Mutating a nanobody against an AsnC/Lrp ligand binding domain

The starting design is a 112-residue nanobody, modelled against an Opitutae protein annotated as containing an AsnC/Lrp transcription regulator ligand binding domain. All structures and binding effects described here are computed, and none has been measured.

Target sequence: MSQQRPWYTALSSLVVTLVDDREIATRTTQSIAAHPAISVETAIGNYLPVAIEGADARPIHQWIEALPGVRYVDVVFCSTETTSDQLNPASTPHER

Starting nanobody: EVQLVESGGGLVQAGGSLRLSCVASGITISGASLAWYRQPPGNERDWVATIYDEKIGYADSVKGRFTVSRDNAKNTLYLQMNSLEPEDTATYYCWDIWNQIWGQGTLVTVSS

This is the structural model for those sequences.
Amino acid sequence: MSQQRPWYTALSSLVVTLVDDREIATRTTQSIAAHPAISVETAIGNYLPVAIEGADARPIHQWIEALPGVRYVDVVFCSTETTSDQLNPASTPHER
Amino acid sequence: EVQLVESGGGLVQAGGSLRLSCVASGITISGASLAWYRQPPGNERDWVATIYDEKIGYADSVKGRFTVSRDNAKNTLYLQMNSLEPEDTATYYCWDIWNQIWGQGTLVTVSS
């Protein structure tokens, strides 16, 4: 993992699109949920909401993408800076 | 039952190459979900690469320098490591994702 900056709040929200195979998707969700910097929310269909906190999200994002049961990963919010640490929900590119 | 045995580690100069092997028994490599991890001295294990079927993913720190491959006839997973840097010094482990089995590790030391 890359070095962390303890003086910064790092928070990222992702939506993981899981494969249709239920057994593989379940095993993959368990692997994701076991990561110490990750919190998972209840999936809606094949869409698994994931939060990464207190760690560099880039290596974790790539690790998630490589898992057997992951089709793709969408970034909903990424805050890697410390200033006012504002989410920009209205301007998030995802709204397209 | 399921066993993974890594080998091929050693001392190498910066810029050099090594190929690590992970020999599996109790599972068939072609259908397995496997990963390479590494543990630098005094640090936690870091993810290096994952392979499942035709899907392969790499950590940014090794992308372009490391390549994962399989030899189904030998039931062996390989990690080809090129352009080695001192920061690649670590014990390298093979990991079976589904069965949650680690190998015993093989030490790679990259001297400057």

Residues are numbered sequentially along each chain, not by an antibody scheme. The nanobody sits against the target's helical residues Q62 to A66 and the loop that follows them. From its framework, W47 lies against target Q62, W63 and A66, while D60 hydrogen-bonds to Q62 and forms a salt bridge with target R58. In CDR2, T50 rests on target A66, Y52 rests on P68, and K55 hydrogen-bonds to the backbone of E65, L67 and V70. In CDR3, I97 and W98 meet target P68, and W98 also reaches I24 and R27.

Every mutation is in the nanobody. Each design is built from, and compared with, the parent sequence, meaning the best design up to that point.

1. Is the design with Y52L and Y58D predicted to bind the target more tightly than the parent sequence? No; predicted binding is far weaker, and no reliable bound arrangement emerges. In CDR2 of the parent, Y52 covers target P68 and Y58 only grazes target Q62. Aromatic rings stack well on proline, so losing the ring at 52 is a plausible cause, though the new charge at 58 may share the blame.

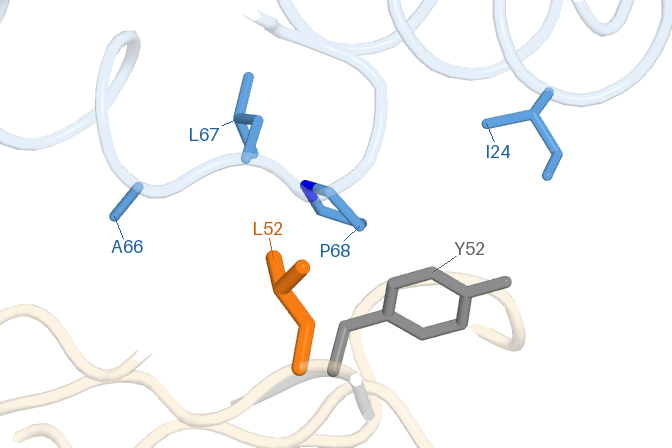
Y52L is shown near target I24, A66, L67 and P68, with the old side chain gray, the new one orange and target residues blue. Only one of the repeated predictions is pictured each time, with dashes for its possible hydrogen bonds; the discussion ignores those that don't recur across predictions.

2. Do Y52E and I97E push the predicted affinity up or down? Down, a long way, and the model cannot place the nanobody with confidence. Both original side chains lie against target P68. A proline ring offers a carboxylate no partner, so two glutamates here would probably give up water and gain little in return.

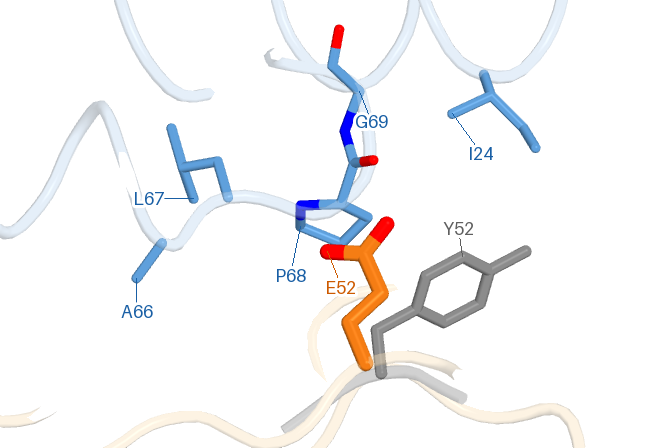
Y52E is overlaid on the earlier design's pose, near target I24, A66, L67, P68 and G69.

3. After G31T and D53R, how well is the nanobody expected to bind? Probably better than before. Neither position 31 in CDR1 nor position 53 in CDR2 keeps contact with the target, before or after, so contacts do not explain the gain. A change in loop shape or overall charge is possible. Both mutations enter the parent sequence.

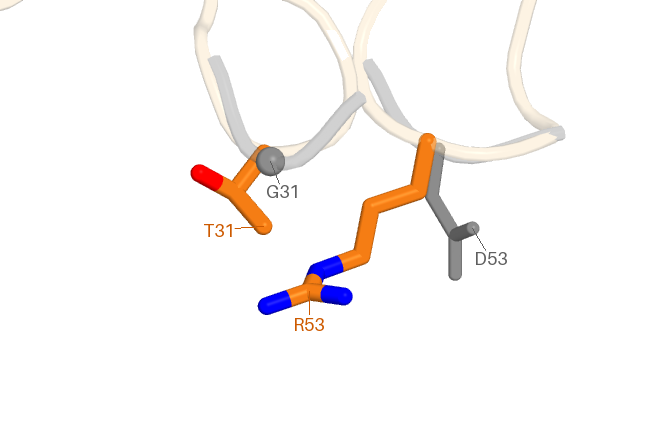
G31T and D53R are shown, with no target residue close enough to draw.

4. Do K55Y and W98Y leave predicted binding unchanged? No, it falls sharply, and no dependable complex is found. In the parent, K55 hydrogen-bonds to the backbone of target E65, L67 and V70, while W98 spreads over target R27, T28 and P68. Tyrosine lacks lysine's charged amine and covers less surface than tryptophan, so either change could matter.

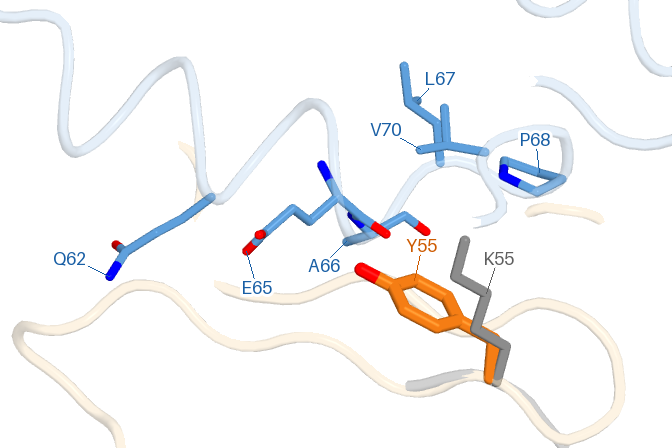
K55Y is overlaid on the earlier design's pose, near target Q62, E65, A66, L67, P68 and V70.

5. Could T50Q and I97T cost the nanobody some of its modelled grip? Yes, the grip loosens. Q50 still rests on target A66, but where I97 brushes target S31, L67 and P68, the smaller, more polar T97 brushes only S31. Nanobody K55 gains contact with target L67, while a hydrogen bond from the parent's framework Y37 to target W63 disappears. That bond and the lost nonpolar contact may together account for the decline.

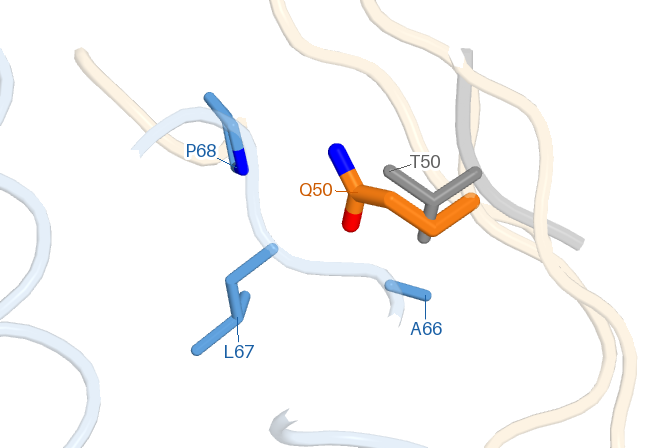
T50Q is shown beside target A66, L67 and P68.

6. Is predicted binding impaired by K55V? Yes, severely, and the nanobody no longer has a well-defined place on the target. Lysine's long chain lies over target A66 and carries its amine to the backbone where the helix ends. Carbonyl oxygens at a helix end favor a positive donor, and valine has neither the reach nor the amine. This single mutation shows how much the modelled interface depends on K55.

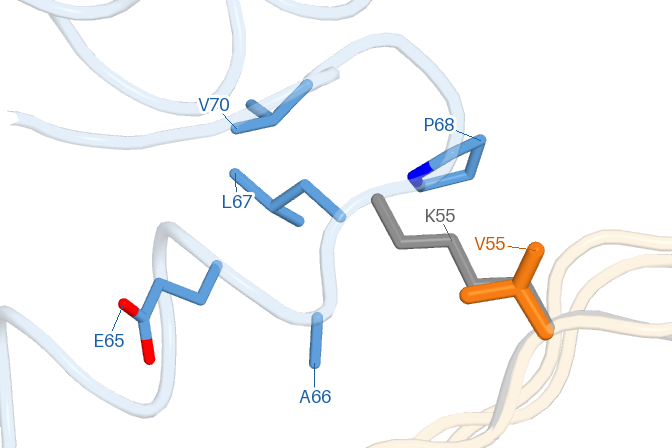
K55V is overlaid on the earlier design's pose, near target E65, A66, L67, P68 and V70.

7. Should the design with Y52F and G57S bind more tightly than the parent sequence? No; it is predicted to bind far more weakly, and its placement is uncertain. Phenylalanine keeps the ring that meets target P68 and drops only the hydroxyl. Serine adds a side chain in CDR2 where glycine just skims target A66. Crowding at 57 is a reasonable suspect, but this pair cannot clear the missing hydroxyl.

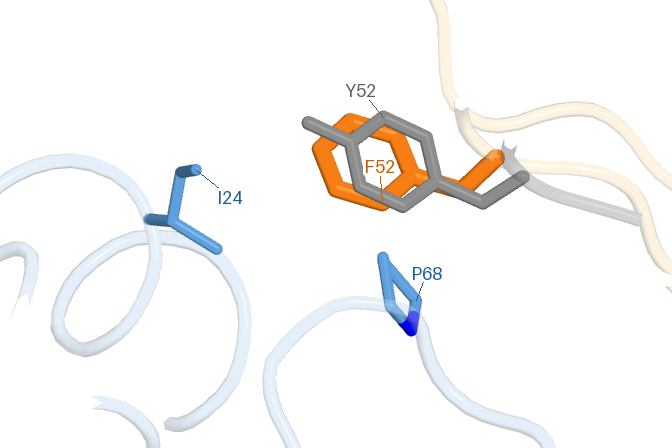
Y52F is shown beside target I24 and P68.

8. Which way do T50S and A59F move the computed affinity? Steeply down. Threonine sits firmly on target A66, whereas serine, a methyl group smaller, only grazes W63 and A66. At nanobody position 59, a light touch on target Q62 gives way to a phenylalanine against target P59. The new contact may not repay the looser fit at 50, or the ring may itself be disruptive.

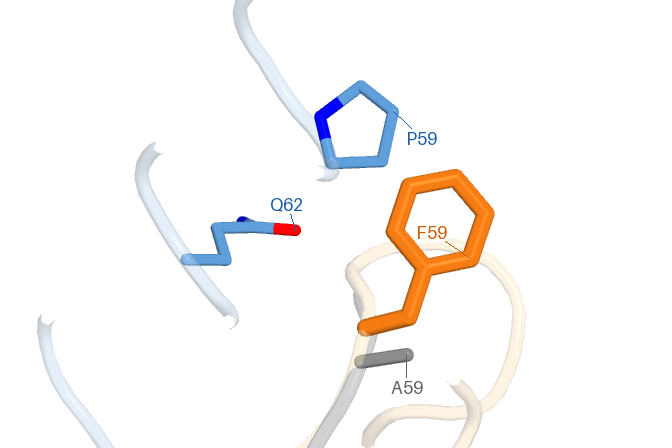
A59F is shown beside target P59 and Q62.

9. With T50Y, how well does the nanobody bind in the prediction? Probably far less well than before, with no convincing bound position. T50 meets target A66 in the middle of the interface, where a tyrosine ring is unlikely to fit. Since the serine and glutamine designs also lose ground, the space may be close to threonine's size, although only tyrosine is tested alone.

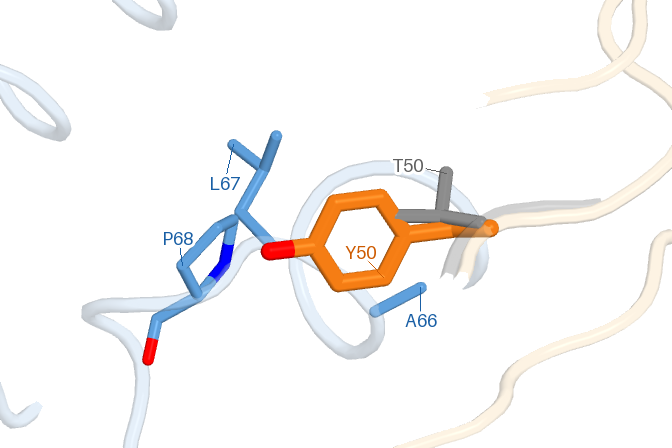
T50Y is overlaid on the earlier design's pose, near target A66, L67 and P68.

10. Is predicted binding the same after S33G and K55A? No, it drops heavily, and the model finds no trustworthy complex. Nanobody S33, in CDR1, has only glancing contact with target P68. Alanine at 55, however, cannot make lysine's hydrogen bonds to the target backbone. Given the result with K55V, that loss is the likelier cause.

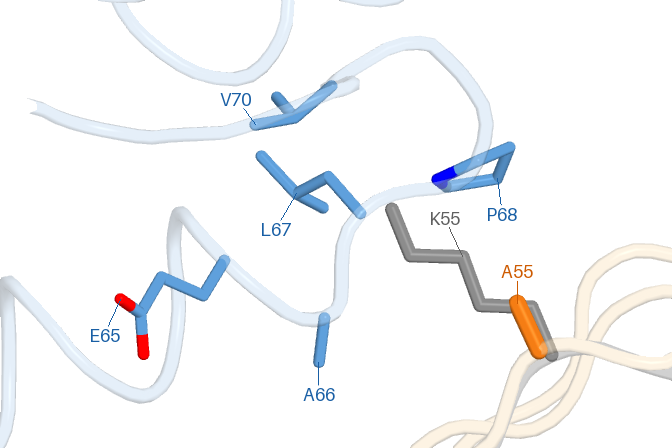
K55A is overlaid on the earlier design's pose, near target E65, A66, L67, P68 and V70.

11. Might S33G and Q100K loosen the predicted grip? No, the grip tightens. G33 skims target P68 as serine does, and position 100 in CDR3 stays clear of the target with either residue. Nanobody I97 now settles against P68, which may help, though neither mutation can be credited alone. The result also points to K55A as the problem in the previous design. Both mutations join the parent sequence.

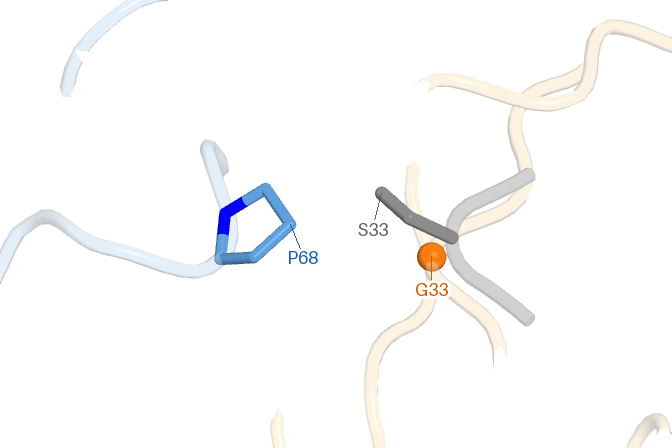
S33G is shown beside target P68.

12. Does G33A impair binding in the model? Not at all; it enhances it. Alanine, like glycine, only brushes target P68, so the contacts offer no clear explanation. A methyl group may steady the backbone or fill a little space without bringing back serine's hydroxyl. A33 is carried forward in the parent sequence.

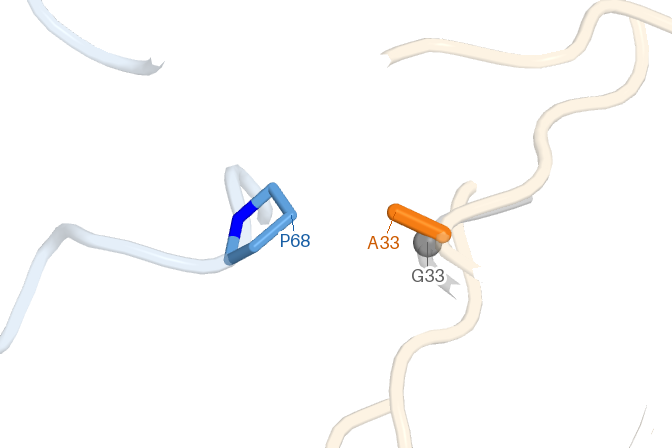
G33A is shown beside target P68.

13. Does the design with T50I and G57P bind more tightly than the parent sequence, as modelled? No; its predicted binding is much weaker. I50 keeps the contact with target A66, and P57 presses on that residue where glycine only skims it. Meanwhile nanobody Y37 loses its hydrogen bond to target W63, K55 loses its contact with A66, and D60 loses its backbone hydrogen bond to Q62. Extra bulk around A66 seems to nudge the helix out of place.

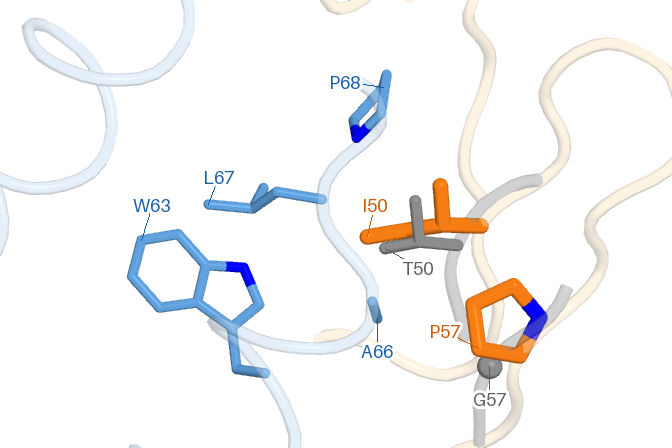
T50I and G57P are shown near target W63, A66, L67 and P68.

14. Would you expect G57S and Y58V to raise or lower the affinity? They lower it greatly in the prediction. Serine makes fuller contact with target A66 than glycine does, and nanobody position 58 has no lasting target contact either way. The contacts alone do not explain so large a fall. Position 57 may need glycine's small size or flexibility, or Y58 may support the shape of CDR2.

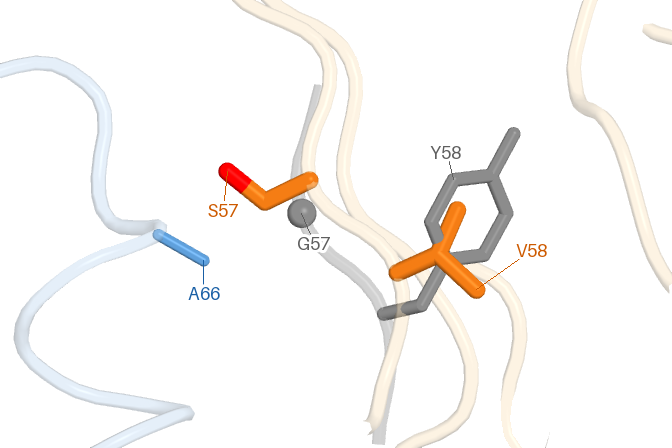
G57S and Y58V are shown with target A66.

15. What is predicted for binding after G57L and A59Y? It is probably worse than before. Leucine lies against target E65 and A66, and tyrosine against target P59 and Q62, where the original residues make only faint contact with A66 and Q62. Both thus touch more of the target without a net benefit. The larger side chains may strain the fit along the helix, but their effects cannot be separated.

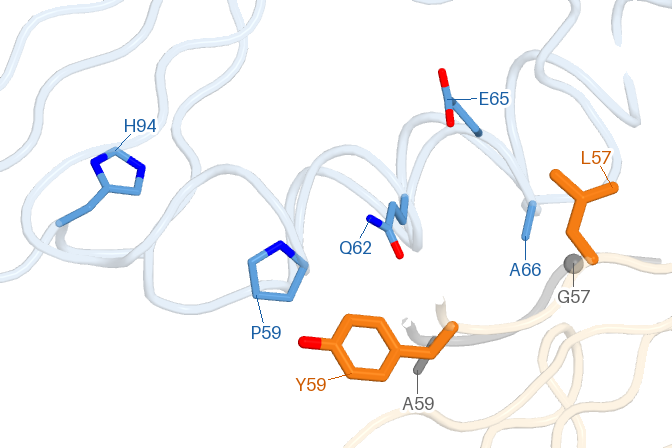
G57L and A59Y are shown near target P59, Q62, E65, A66 and H94.

16. Does K55Y by itself leave predicted binding where it is? No, binding goes far down, and the model settles on no reliable complex. W98 is intact this time, so replacing the lysine is enough to cause the loss. Tyrosine has length and a hydroxyl, yet apparently cannot stand in for a flexible, charged amine at the backbone of target E65, L67 and V70.

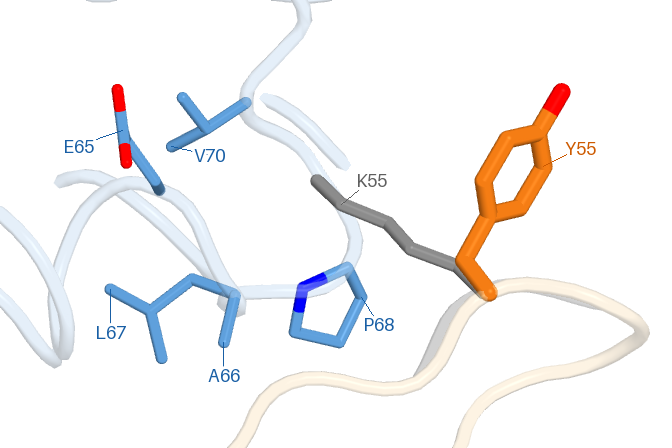
K55Y is overlaid on the earlier design's pose, near target E65, A66, L67, P68 and V70.

17. Could Y52V and G57E weaken the nanobody's computed hold? Yes, drastically, leaving its position on the target unresolved. Y52 in the current parent spans target I24 and P68, a gap that valine is probably too short to bridge. Glutamate at 57 would add bulk beside target A66 and negative charge near target E65. Either could be costly.

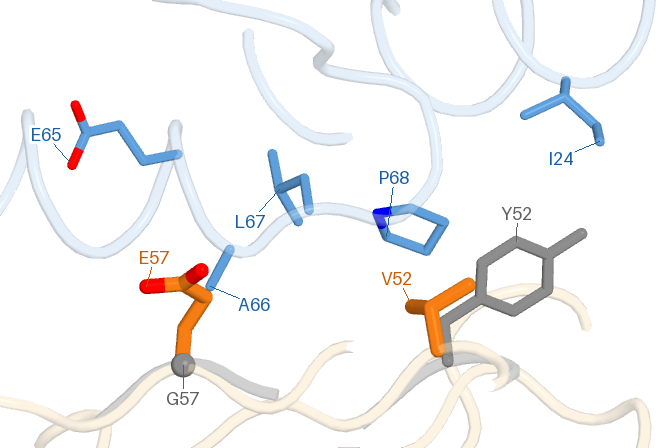
Y52V and G57E are overlaid on the earlier design's pose, near target I24, E65, A66, L67 and P68.

18. Is binding expected to suffer from Y52W? No, it is roughly preserved. Tryptophan lies against target I24 and P68 just as tyrosine does. This suggests that a broad aromatic face suits the site and that tyrosine's hydroxyl is not essential. With no clear gain, the parent sequence keeps Y52.

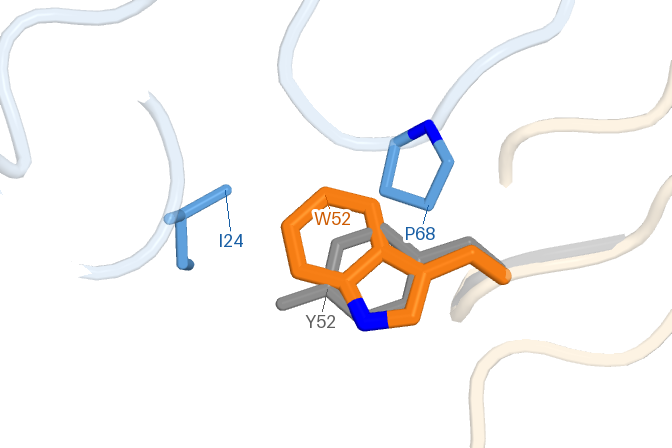
Y52W is shown beside target I24 and P68.

19. Is the design with Y52R and Y58F a tighter predicted binder than the parent sequence? No; it is far weaker in the model and has no credible bound position. Y58F removes just a hydroxyl from a residue that makes no consistent target contact. Y52R puts a charge where an aromatic ring meets the nonpolar target residues I24 and P68, making it the likelier cause, though it is not tested alone.

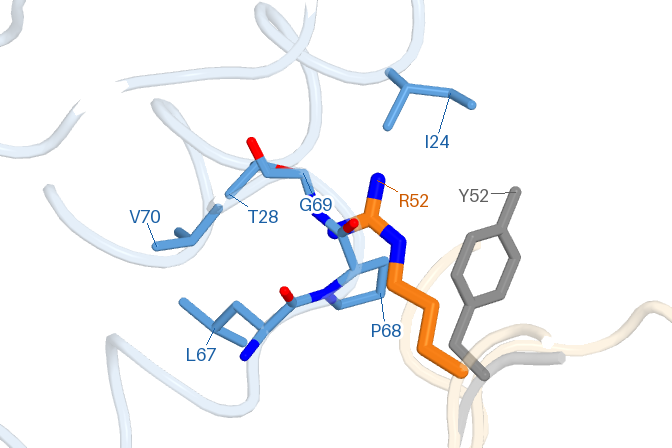
Y52R is overlaid on the earlier design's pose, near target I24, T28, L67, P68, G69 and V70.

The best design overall is design 12, which carries G31T, S33A, D53R and Q100K relative to the start. It is predicted to bind far better than the starting nanobody, with a confidently modelled interface.

Final nanobody: EVQLVESGGGLVQAGGSLRLSCVASGITISTAALAWYRQPPGNERDWVATIYREKIGYADSVKGRFTVSRDNAKNTLYLQMNSLEPEDTATYYCWDIWNKIWGQGTLVTVSS

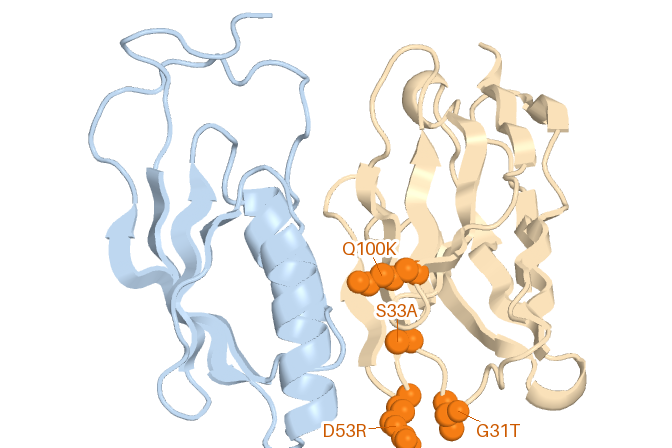
The whole final complex is shown with the target pale blue, the nanobody pale orange and the side chains that differ from the start as orange spheres.

The predictions favor a binder that holds both the target's Q62 to A66 helix and the nonpolar patch around P68 and I24. The clearest requirement is lysine at nanobody position 55, hydrogen-bonding to the backbone of target E65, L67 and V70. Position 52 suits a large aromatic residue, tyrosine or tryptophan, with the nonpolar I97 and W98 alongside it on P68. Along the helix, the favored arrangement has T50 on target A66, W47 against Q62, W63 and A66, and hydrogen bonds from Y37 to W63 and from D60 to Q62. These framework residues are never mutated, so their importance is inferred from contacts alone.

The predictions argue against replacing K55 or putting a bulky ring at 50. More tentatively, because the evidence comes from paired mutations, they disfavor charged or smaller residues at 52 and 97, any side chain at 57, and aromatic residues at 59. The modelled gains come from the edge of the interface and beyond: alanine in place of glycine at 33, and the paired changes that bring in T31, R53 and K100, all of which leave the central side chains intact.